Design review: a minibinder for a CinA family protein

This site on the CinA family protein of Corynebacterium hindlerae asks a binder to cover exposed nonpolar side chains while accommodating the glutamates and backbone polar groups around them. One patch, built from strands and loops, presents a tryptophan and a proline. Another lies along a helix and a neighbouring strand.

Target sequence: MANFLTTLTERRQTLSTCESLTAGRLASLIAAQPGASELFVGGFVTYSSELKTQLAGVPAQLIDDHGAVSPECAEAMAVGTREKLGTDWALALTGVAGPALQEDNPVGVVWLGIAGPEGSKSIRVLPEGHTRWALRPGATEPEEVVDGDRVEICQHSANFAIETLENILAGN

Starting binder, with 68 residues and two helices: SKKLSQEEKQEIVEILDEEVKPIKKEIKKEIKKIAKENGVSWFKLQEIKSKILKAIFVALWKEVLKLL

Here is the predicted structure of the unmutated complex.
């Protein structure tokens, strides 16, 4: 049993997900773990921006102001999903799997939103050993992004979300 | 130096990314060691690591651009 599942089961806490680019891969990765049925409620696949508002309650103005690929949107996706599905925790992923850029974000820009009992945050997805440097259109400085093709970016992002939750639950 | 296109700049970024991989790995290893010795949270470690690595890469990027 994975560490996050053991911890959530012991605490009698539940988990939900909201996925854009990963399109259910995070949910599938969680559900594949033995014992997931005791705590994993389910989630949303909000592949379109409209569904982020309709399903996860992300304010449409937030998406207009910051974009769908943004720390603000990722956090709002997690908060809204946690509220709508009534779980203790929610994880959200939004980003650019490519090959085309989105909202002038390079391929591999991915944000993780995390909502839990003590609050919410967002973090840039930067999986260890699977990052590269990229230059955003018009930028003067490069930024670090998830490396890989479309499938690899999504898989690394889902793995990073689980690692992040494990570290939060461990008090790290 | 000459004004570089977006595509030329991206090519340089890719070359530099490949060249710095071994150094990046060693820097991450040392930052993690220092963080563990000082009780730094996993979240603060991610923030510090990203900040330091960006500062190093951007400095290299700017110096290479001066040569071209």
């Amino acid at each position: 049993m994975a560490n996050f599942l053991t911890t959530l089961t012991e605490r009698r806490q539940t988990l939900s997900t909201c996925e854009s680019l990963t399109a259910g891969r995070l949910a599938s990765l969680i559900a594949a773990q033995p014992g997931a049925s005791e705590l994993f409620v389910g989630g949303f696949v909000t592949y379109s921006s409209e569904l982020k508002t309709q399903l996860a309650g992300v304010p449409a103005q937030l998406i207009d102001d910051h974009g769908a690929v943004s720390p603000e949107c990722a956090e709002a996706m997690a908060v809204g999903t946690r509220e709508k599905l009534g779980t203790d925790w929610a994880l959200a992923l939004t980003g650019v799997a490519g090959p085309a850029l989105q909202e002038d974000n390079p391929v591999g820009v991915v944000w993780l939103g995390i909502a839990g009992p003590e609050g919410s945050k967002s973090i840039r997805v930067l999986p260890e050993g699977h990052t590269r440097w990229a230059l955003r259109p018009g930028a003067t400085e490069p930024e670090e992004v998830v490396d890989g093709d479309r499938v690899e970016i999504c898989q690394h992002s889902a793995n990073f979300a689980i690692e992040t939750l494990e570290n939060i639950l461990a008090g790290n | 130096s000459k004004k570089l296109s977006q595509e030329e700049k991206q090519e340089i970024v890719e070359i530099l990314d490949e060249e710095v991989k071994p150094i990046k790995k060693e820097i991450k290893k040392e930052i993690k060691k220092i963080a563990k010795e000082n009780g730094v949270s996993w979240f603060k470690l991610q923030e510090i690591k990203s900040k330091i690595l960006k500062a190093i890469f951007v400095a290299l990027w700017k110096e290479v651009l001066k040569l071209l």

Every structure and binding effect described here is computed, not measured. Residues numbered above 100 belong to the target, and the rest to the binder.

At the start, binder Val13 and Asp17 on the first helix, with Lys54, Phe57 and Trp61 on the second, gather around target Trp133 and Pro142. Binder Trp42 and Phe43 cover the helical patch near Thr164, and several lysines pair with target glutamates. Each mutant is built on and compared with the reference, the best design so far.

1. Predicted affinity for the Asp17Val + Ser41Tyr + Trp61Val mutant drops sharply. Val17 still touches target Trp133 but lacks the aspartate's hydrogen bond to its backbone and the contact with Arg132. Val61 keeps Pro142 while losing Leu135 and the bond to the Thr140 backbone. Tyr41, in the binder's loop, finds no lasting partner, and the pose shifts. Valine side chains cannot form hydrogen bonds, so either loss could contribute. The starting design remains the reference.

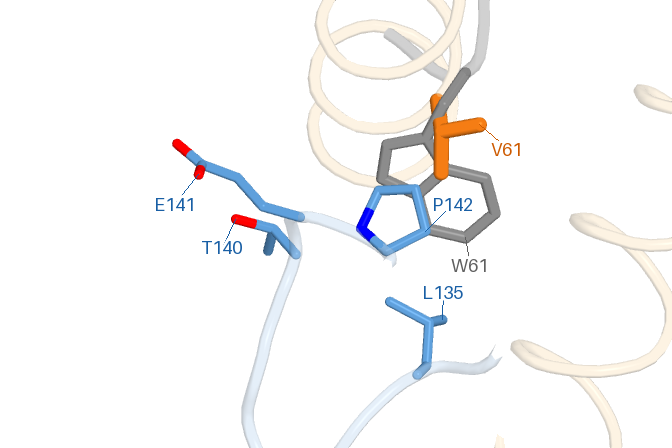
Trp61Val, with the old side chain in gray, the new one in orange, and target Leu135, Thr140, Glu141 and Pro142 in blue. Each close-up shows one of several predicted models, with close polar atoms joined by dashes; the text follows the consensus of the predictions, so the two can differ.

2. By the model's reckoning, Val13Phe + Lys24Glu + Lys28Gln is about as good a binder as the reference. Phe13 keeps the valine's contacts with target Trp133, Ala134 and Pro142 and adds Leu135. Glu24 trades links to Thr131 and Glu144 for a hydrogen bond to Trp133. Gln28 gives up the salt bridge to Glu128, which binder Lys32 takes over. Gains and losses may cancel, and the mutations are not kept.

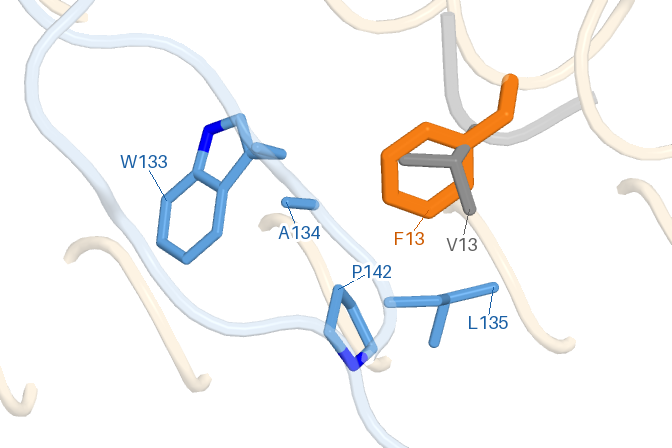
Val13Phe beside target Trp133, Ala134, Leu135 and Pro142.

3. With Phe43Ile + Trp61Tyr, the binder is predicted to bind more strongly than the reference. Phe43 spans target Lys121, Ile123, Thr164 and Ile168, whereas Ile43 rests on Ile168 alone. Tyr61 holds Pro142 but releases Leu135 and Thr140. Binder Trp42 gains a backbone-to-backbone hydrogen bond with Asn172, so a smaller neighbour may let it settle better, although neither mutation is tested alone. This mutant becomes the reference.

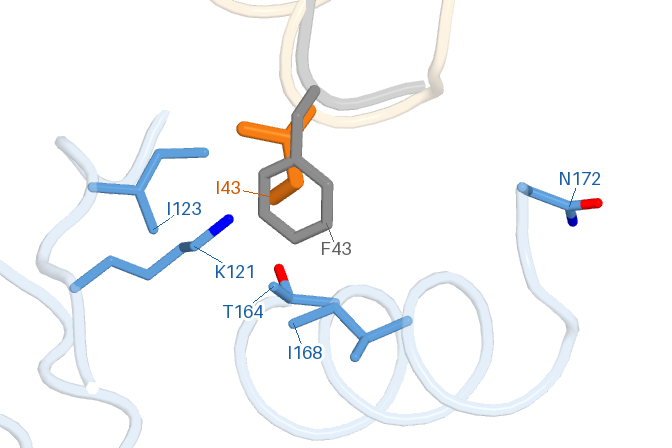
Phe43Ile among target Lys121, Ile123, Thr164, Ile168 and Asn172.

4. Given Gln6Glu + Val13Ala + Val58Ser, the mutant is expected to fall short of the reference in binding. Glu6 loses the glutamine's hydrogen bond to the backbone of target Arg136, and Ala13 no longer reaches Trp133, Ala134 or Pro142. Ser58 stays against Glu141. Removing a hydrogen bond donor and shrinking a nonpolar contact are both plausible costs. The reference stands.

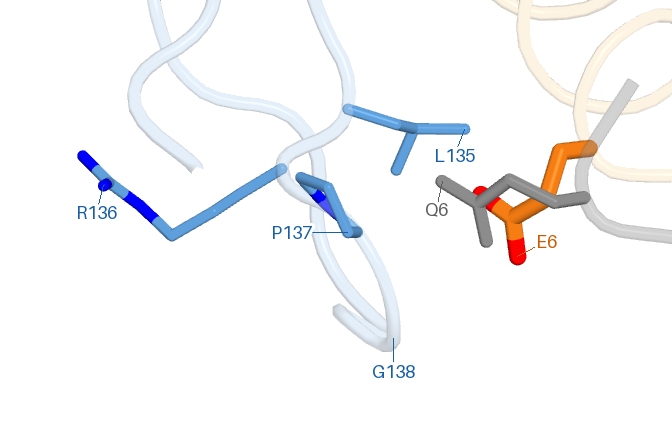
Gln6Glu next to target Leu135, Arg136, Pro137 and Gly138.

5. Predicted affinity for Lys24His + Lys49Arg stays about the same. His24 lies against target Trp133 instead of bonding to Thr131 and Glu144. Arg49 only grazes Glu128, and binder Lys28 also loses its bridge to that glutamate. These ion pairs seem to be worth little, as is common where water competes for surface charges. Neither mutation is retained.

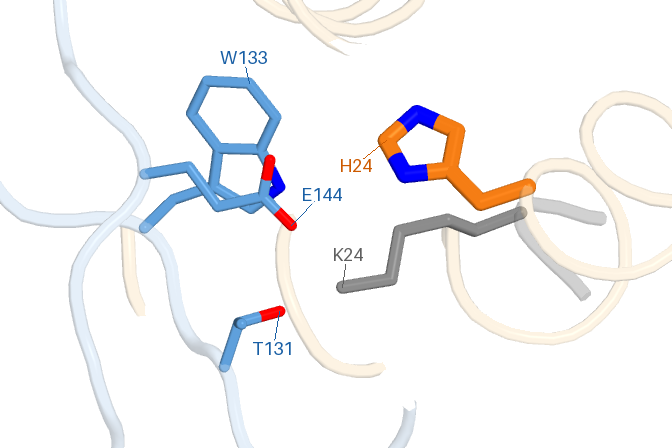
Lys24His with target Thr131, Trp133 and Glu144.

6. The model rates Phe57Ala + Tyr61Gln + Lys62Tyr a weaker binder than the reference. Ala57 still meets target Trp133 and Pro142, and Gln61 still meets Pro142, but two aromatic rings have left this patch, probably leaving it less well covered. Tyr62 loses the lysine's salt bridge to Glu141 and makes no stable contact in return. The mutant is set aside.

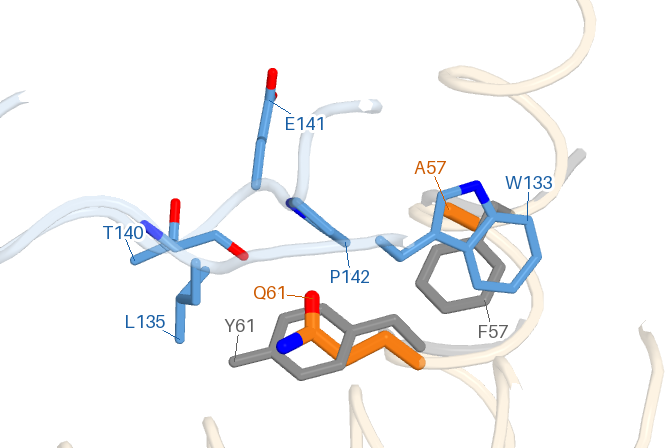
Tyr61Gln + Phe57Ala near target Trp133, Leu135 and Pro142.

7. Carrying Gln10Asp + Ile43Val + Leu53Trp, the binder is computed to bind more weakly than the reference. Asp10, shorter than glutamine and unable to donate a side-chain hydrogen bond, loses the link to the backbone of target Leu135. Val43 touches Lys121 and Ile123 as well as Ile168, while binder Gln46 leaves Ile123. Trp53 leans on Trp133, which leucine only brushes. The added contacts apparently do not repay the losses, and the reference is unchanged.

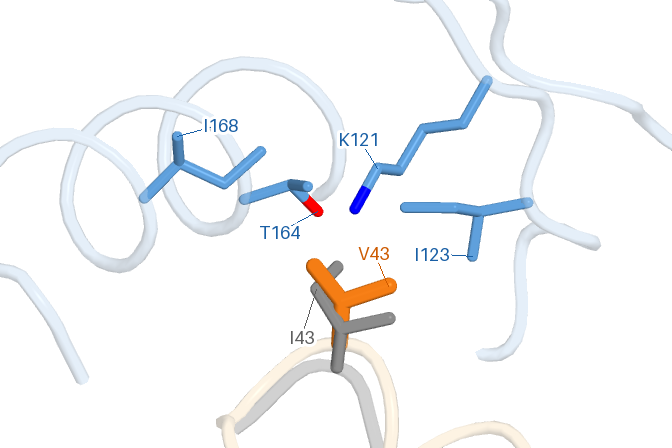
Ile43Val with target Lys121, Ile123, Thr164 and Ile168.

8. Given Leu53Tyr + Val58Ile + Tyr61Arg, binding is expected to trail that of the reference. Tyr53 is as peripheral as the leucine, and Ile58 shifts from target Glu141 to Pro142. The salt bridge to Glu141 passes from binder Lys62 to Lys54. Arg61 keeps the Pro142 contact, though a flexible, charged chain may suit proline less well than a flat ring. Nothing is carried forward.

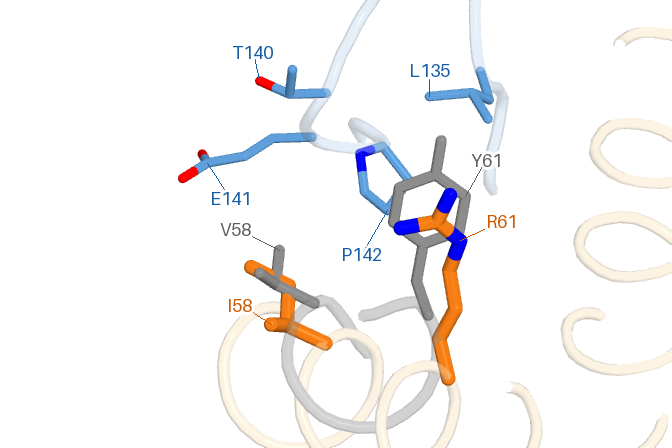
Tyr61Arg + Val58Ile beside target Thr140, Glu141 and Pro142.

9. Predicted affinity for Gln6Pro + Phe57Leu + Tyr61Lys goes down steeply. Pro6 forfeits the hydrogen bond to target Arg136. Leu57 remains on Trp133 and Pro142, but Lys61 leaves Pro142 to bond with the Thr140 backbone. At the other patch, binder Trp42 loses its backbone bond to Asn172. The large penalty may reflect several weakened points at once. The reference holds.

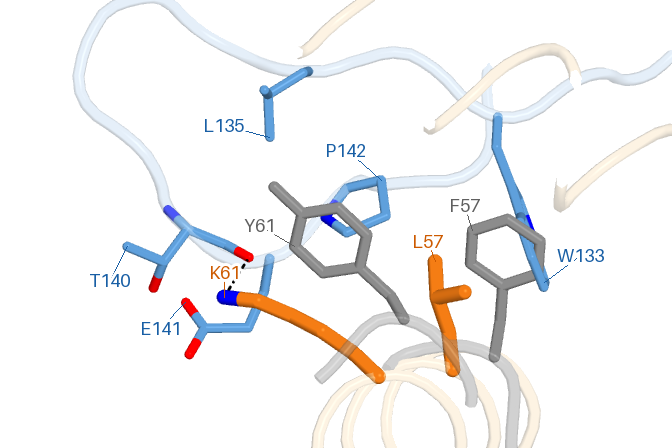
Phe57Leu + Tyr61Lys with target Trp133, Thr140 and Pro142.

10. By the model's reckoning, Ile43Val + Leu53Gln + Val58Ile binds less well than the reference. Val43 now only skims target Ile168, and binder Gln46 again loses Ile123. Gln53 stays at the margin, while Ile58 adds Pro142 to its Glu141 contact. Both Val43 mutants share the Gln46 loss, but both also replace Leu53, so the cause is unresolved. These mutations are dropped.

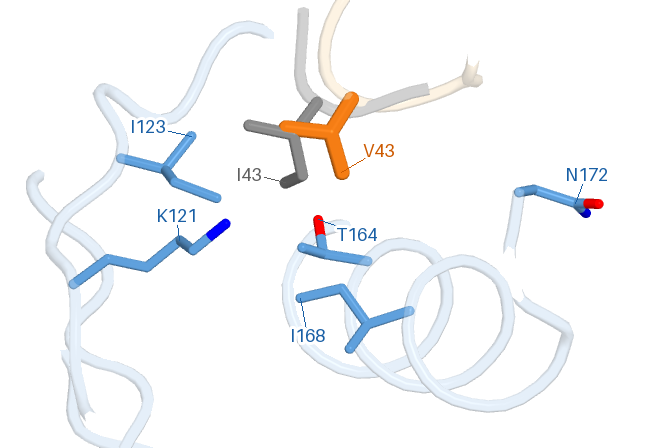
Ile43Val near target Lys121, Ile123, Ile168 and Asn172.

11. With Leu53Met + Phe57Lys + Tyr61Trp, the binder is predicted to bind far more weakly than the reference. Met53 hardly engages the target. Lys57 keeps target Trp133 and Pro142 and bonds to the proline's backbone, while Trp61 recovers its bond to Thr140. Binder Lys24 and Lys28 lose their polar links. Since the starting design accommodates Trp61, the likelier main cost is a charge placed against two nonpolar rings. The reference stays.

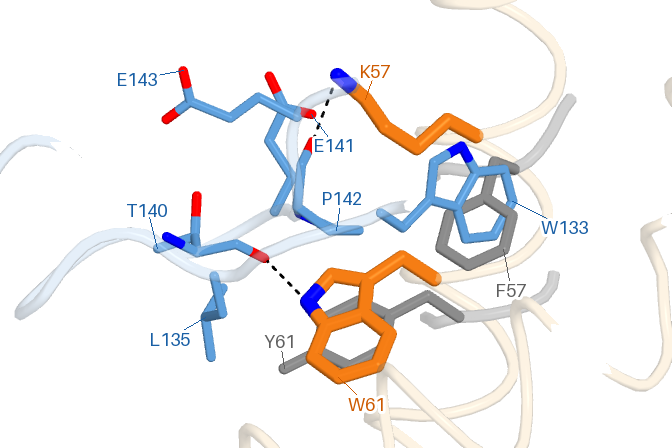
Phe57Lys + Tyr61Trp among target Trp133, Thr140, Glu141 and Pro142.

12. Given Lys24Gly + Phe57Met, the mutant is expected to roughly equal the reference in binding. Gly24 gives up target Thr131 and Glu144, further evidence that those links are dispensable. Met57 covers Trp133 and Pro142 as phenylalanine does, and binder Leu53 closes onto Trp133. A long, pliable, nonpolar side chain seems able to stand in for the ring. The mutant is not adopted.

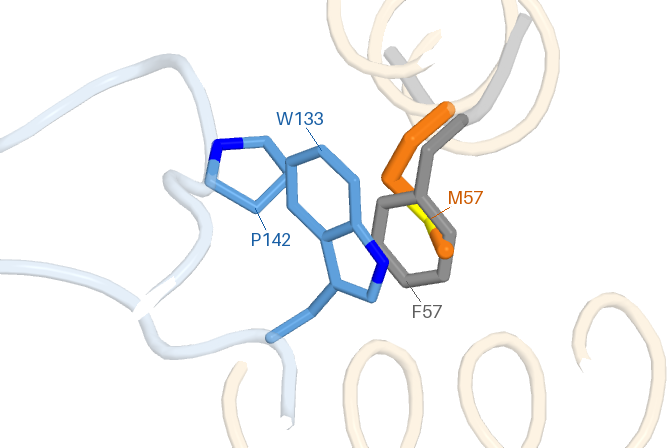
Phe57Met with target Trp133 and Pro142.

13. Predicted affinity for Leu53Met + Phe57Leu goes down. Leu57 retains both of the phenylalanine's partners, and Met53 merely brushes target Glu144. Binder Lys54 comes off Trp133, and Lys24 loses its polar links. Branched leucine may fit the target's rings less well than phenylalanine or methionine, but the contacts cannot separate this from an effect of Met53. The reference is kept.

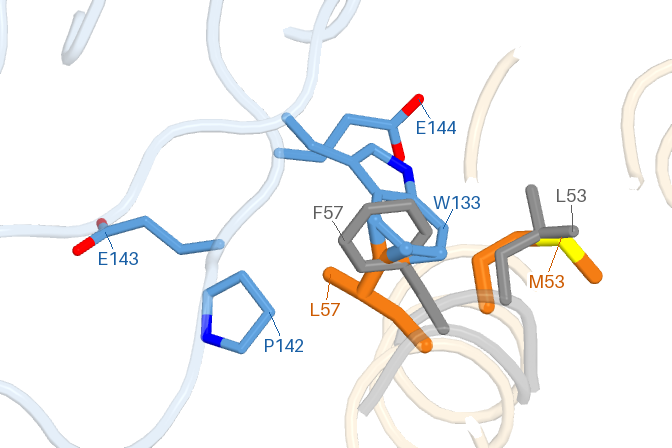
Phe57Leu + Leu53Met beside target Trp133, Pro142, Glu143 and Glu144.

14. The model makes Gln10Leu + Lys24Arg + Phe57Asp a much weaker binder than the reference. Leu10 touches target Leu135 without the glutamine's hydrogen bond, and Arg24 moves from Thr131 and Glu144 to Trp133. Asp57 bonds to Trp133 but abandons Pro142. As with lysine here, a new hydrogen bond probably cannot pay for stripping water from a charge and removing the phenyl ring. The mutant is discarded.

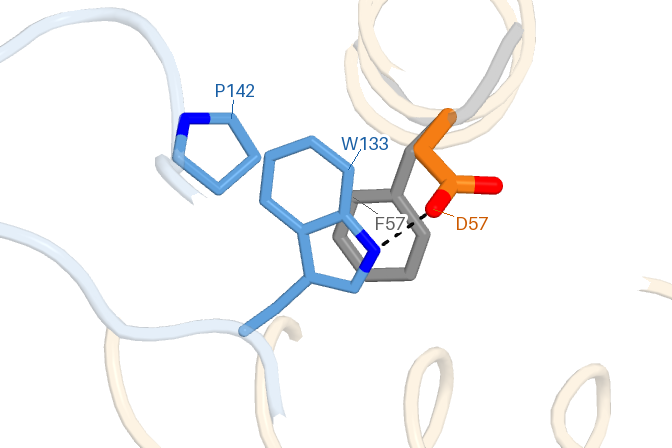
Phe57Asp with target Trp133 and Pro142.

15. Carrying Trp42Phe + Ile43Arg, the binder is computed to bind far more weakly than the reference. Trp42 lies across target Phe160, Glu163, Thr164, Asn167 and Asn172, whereas Phe42 holds none of them steadily. Arg43 touches Asn172 in place of Ile168, and binder Gln46 loses Ile123. The helical patch is largely vacated, perhaps because arginine is a poor partner for the nonpolar surface near Lys121. The reference is unchanged.

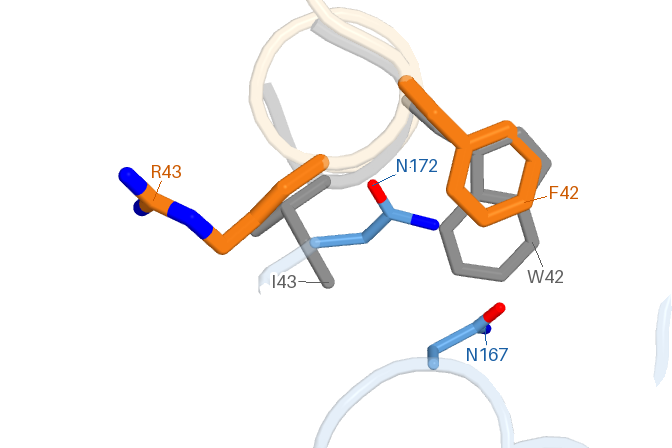
Trp42Phe + Ile43Arg near target Asn167 and Asn172, with the old binder overlaid on the new pose.

16. Given Gln6Tyr + Lys28Ile + Trp42Phe, the mutant is expected to surpass the reference in binding. Where glutamine bonds to the backbone of target Arg136, Tyr6 bonds to that of Leu135 and lies along Leu135, Arg136 and Pro137, although binder Gln10 loses its own bond to Leu135. Ile28 cedes the Glu128 salt bridge to Lys32. Phe42 keeps all the tryptophan's partners except Phe160, suggesting that its detachment in mutant 15 depends on Arg43. Broader loop coverage by Tyr6 is a plausible but unisolated source of the gain. All three mutations are kept.

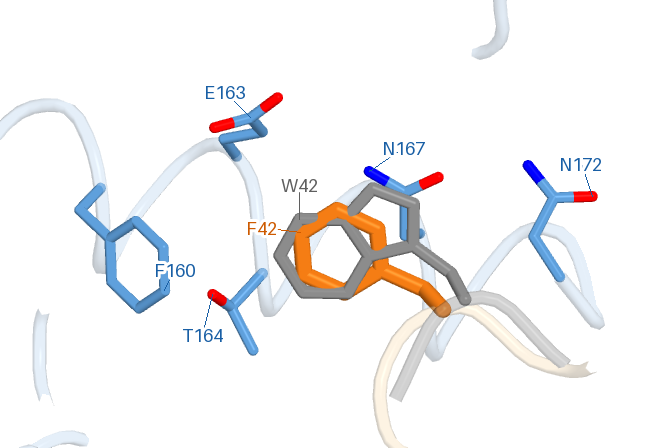
Trp42Phe with target Phe160, Glu163, Thr164, Asn167 and Asn172.

Mutant 16 is the best design overall. It differs from the start by Gln6Tyr + Lys28Ile + Trp42Phe + Phe43Ile + Trp61Tyr and is predicted to bind far better, with a confidently modelled interface in which Ile43 now rests on target Lys121.

Final sequence: SKKLSYEEKQEIVEILDEEVKPIKKEIIKEIKKIAKENGVSFIKLQEIKSKILKAIFVALYKEVLKLL

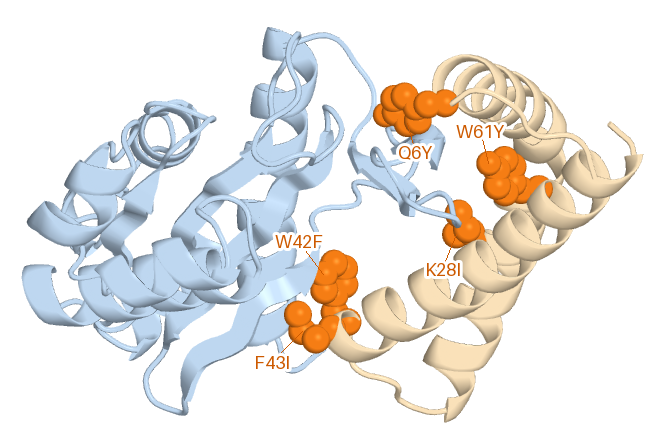
The whole final complex, with the target in pale blue, the binder in pale orange and side chains that differ from the start as orange spheres.

The predictions favor nonpolar cover over target Trp133 and Pro142. That means phenylalanine or methionine at binder position 57, an aromatic ring at 61, with tyrosine in the best design, and valine or a larger hydrophobe such as phenylalanine at 13. Around this core, they favor side chains that bond to the target backbone, as Asp17 and Tyr6 do. At the helical patch, the preferred pair is an aromatic residue at 42 and isoleucine at 43. The salt bridges from positions 24, 28 and 49 appear negotiable.

The predictions weigh most heavily against charge at 57 and arginine at 43. Leucine at 57, valine at 43, alanine at 13, nonaromatic residues at 61 and every tested replacement of Gln10, Leu53 or Val58 also occur only in mutants modelled as weaker. Each comes with other mutations, so these are grounds for caution, and their individual costs remain unknown.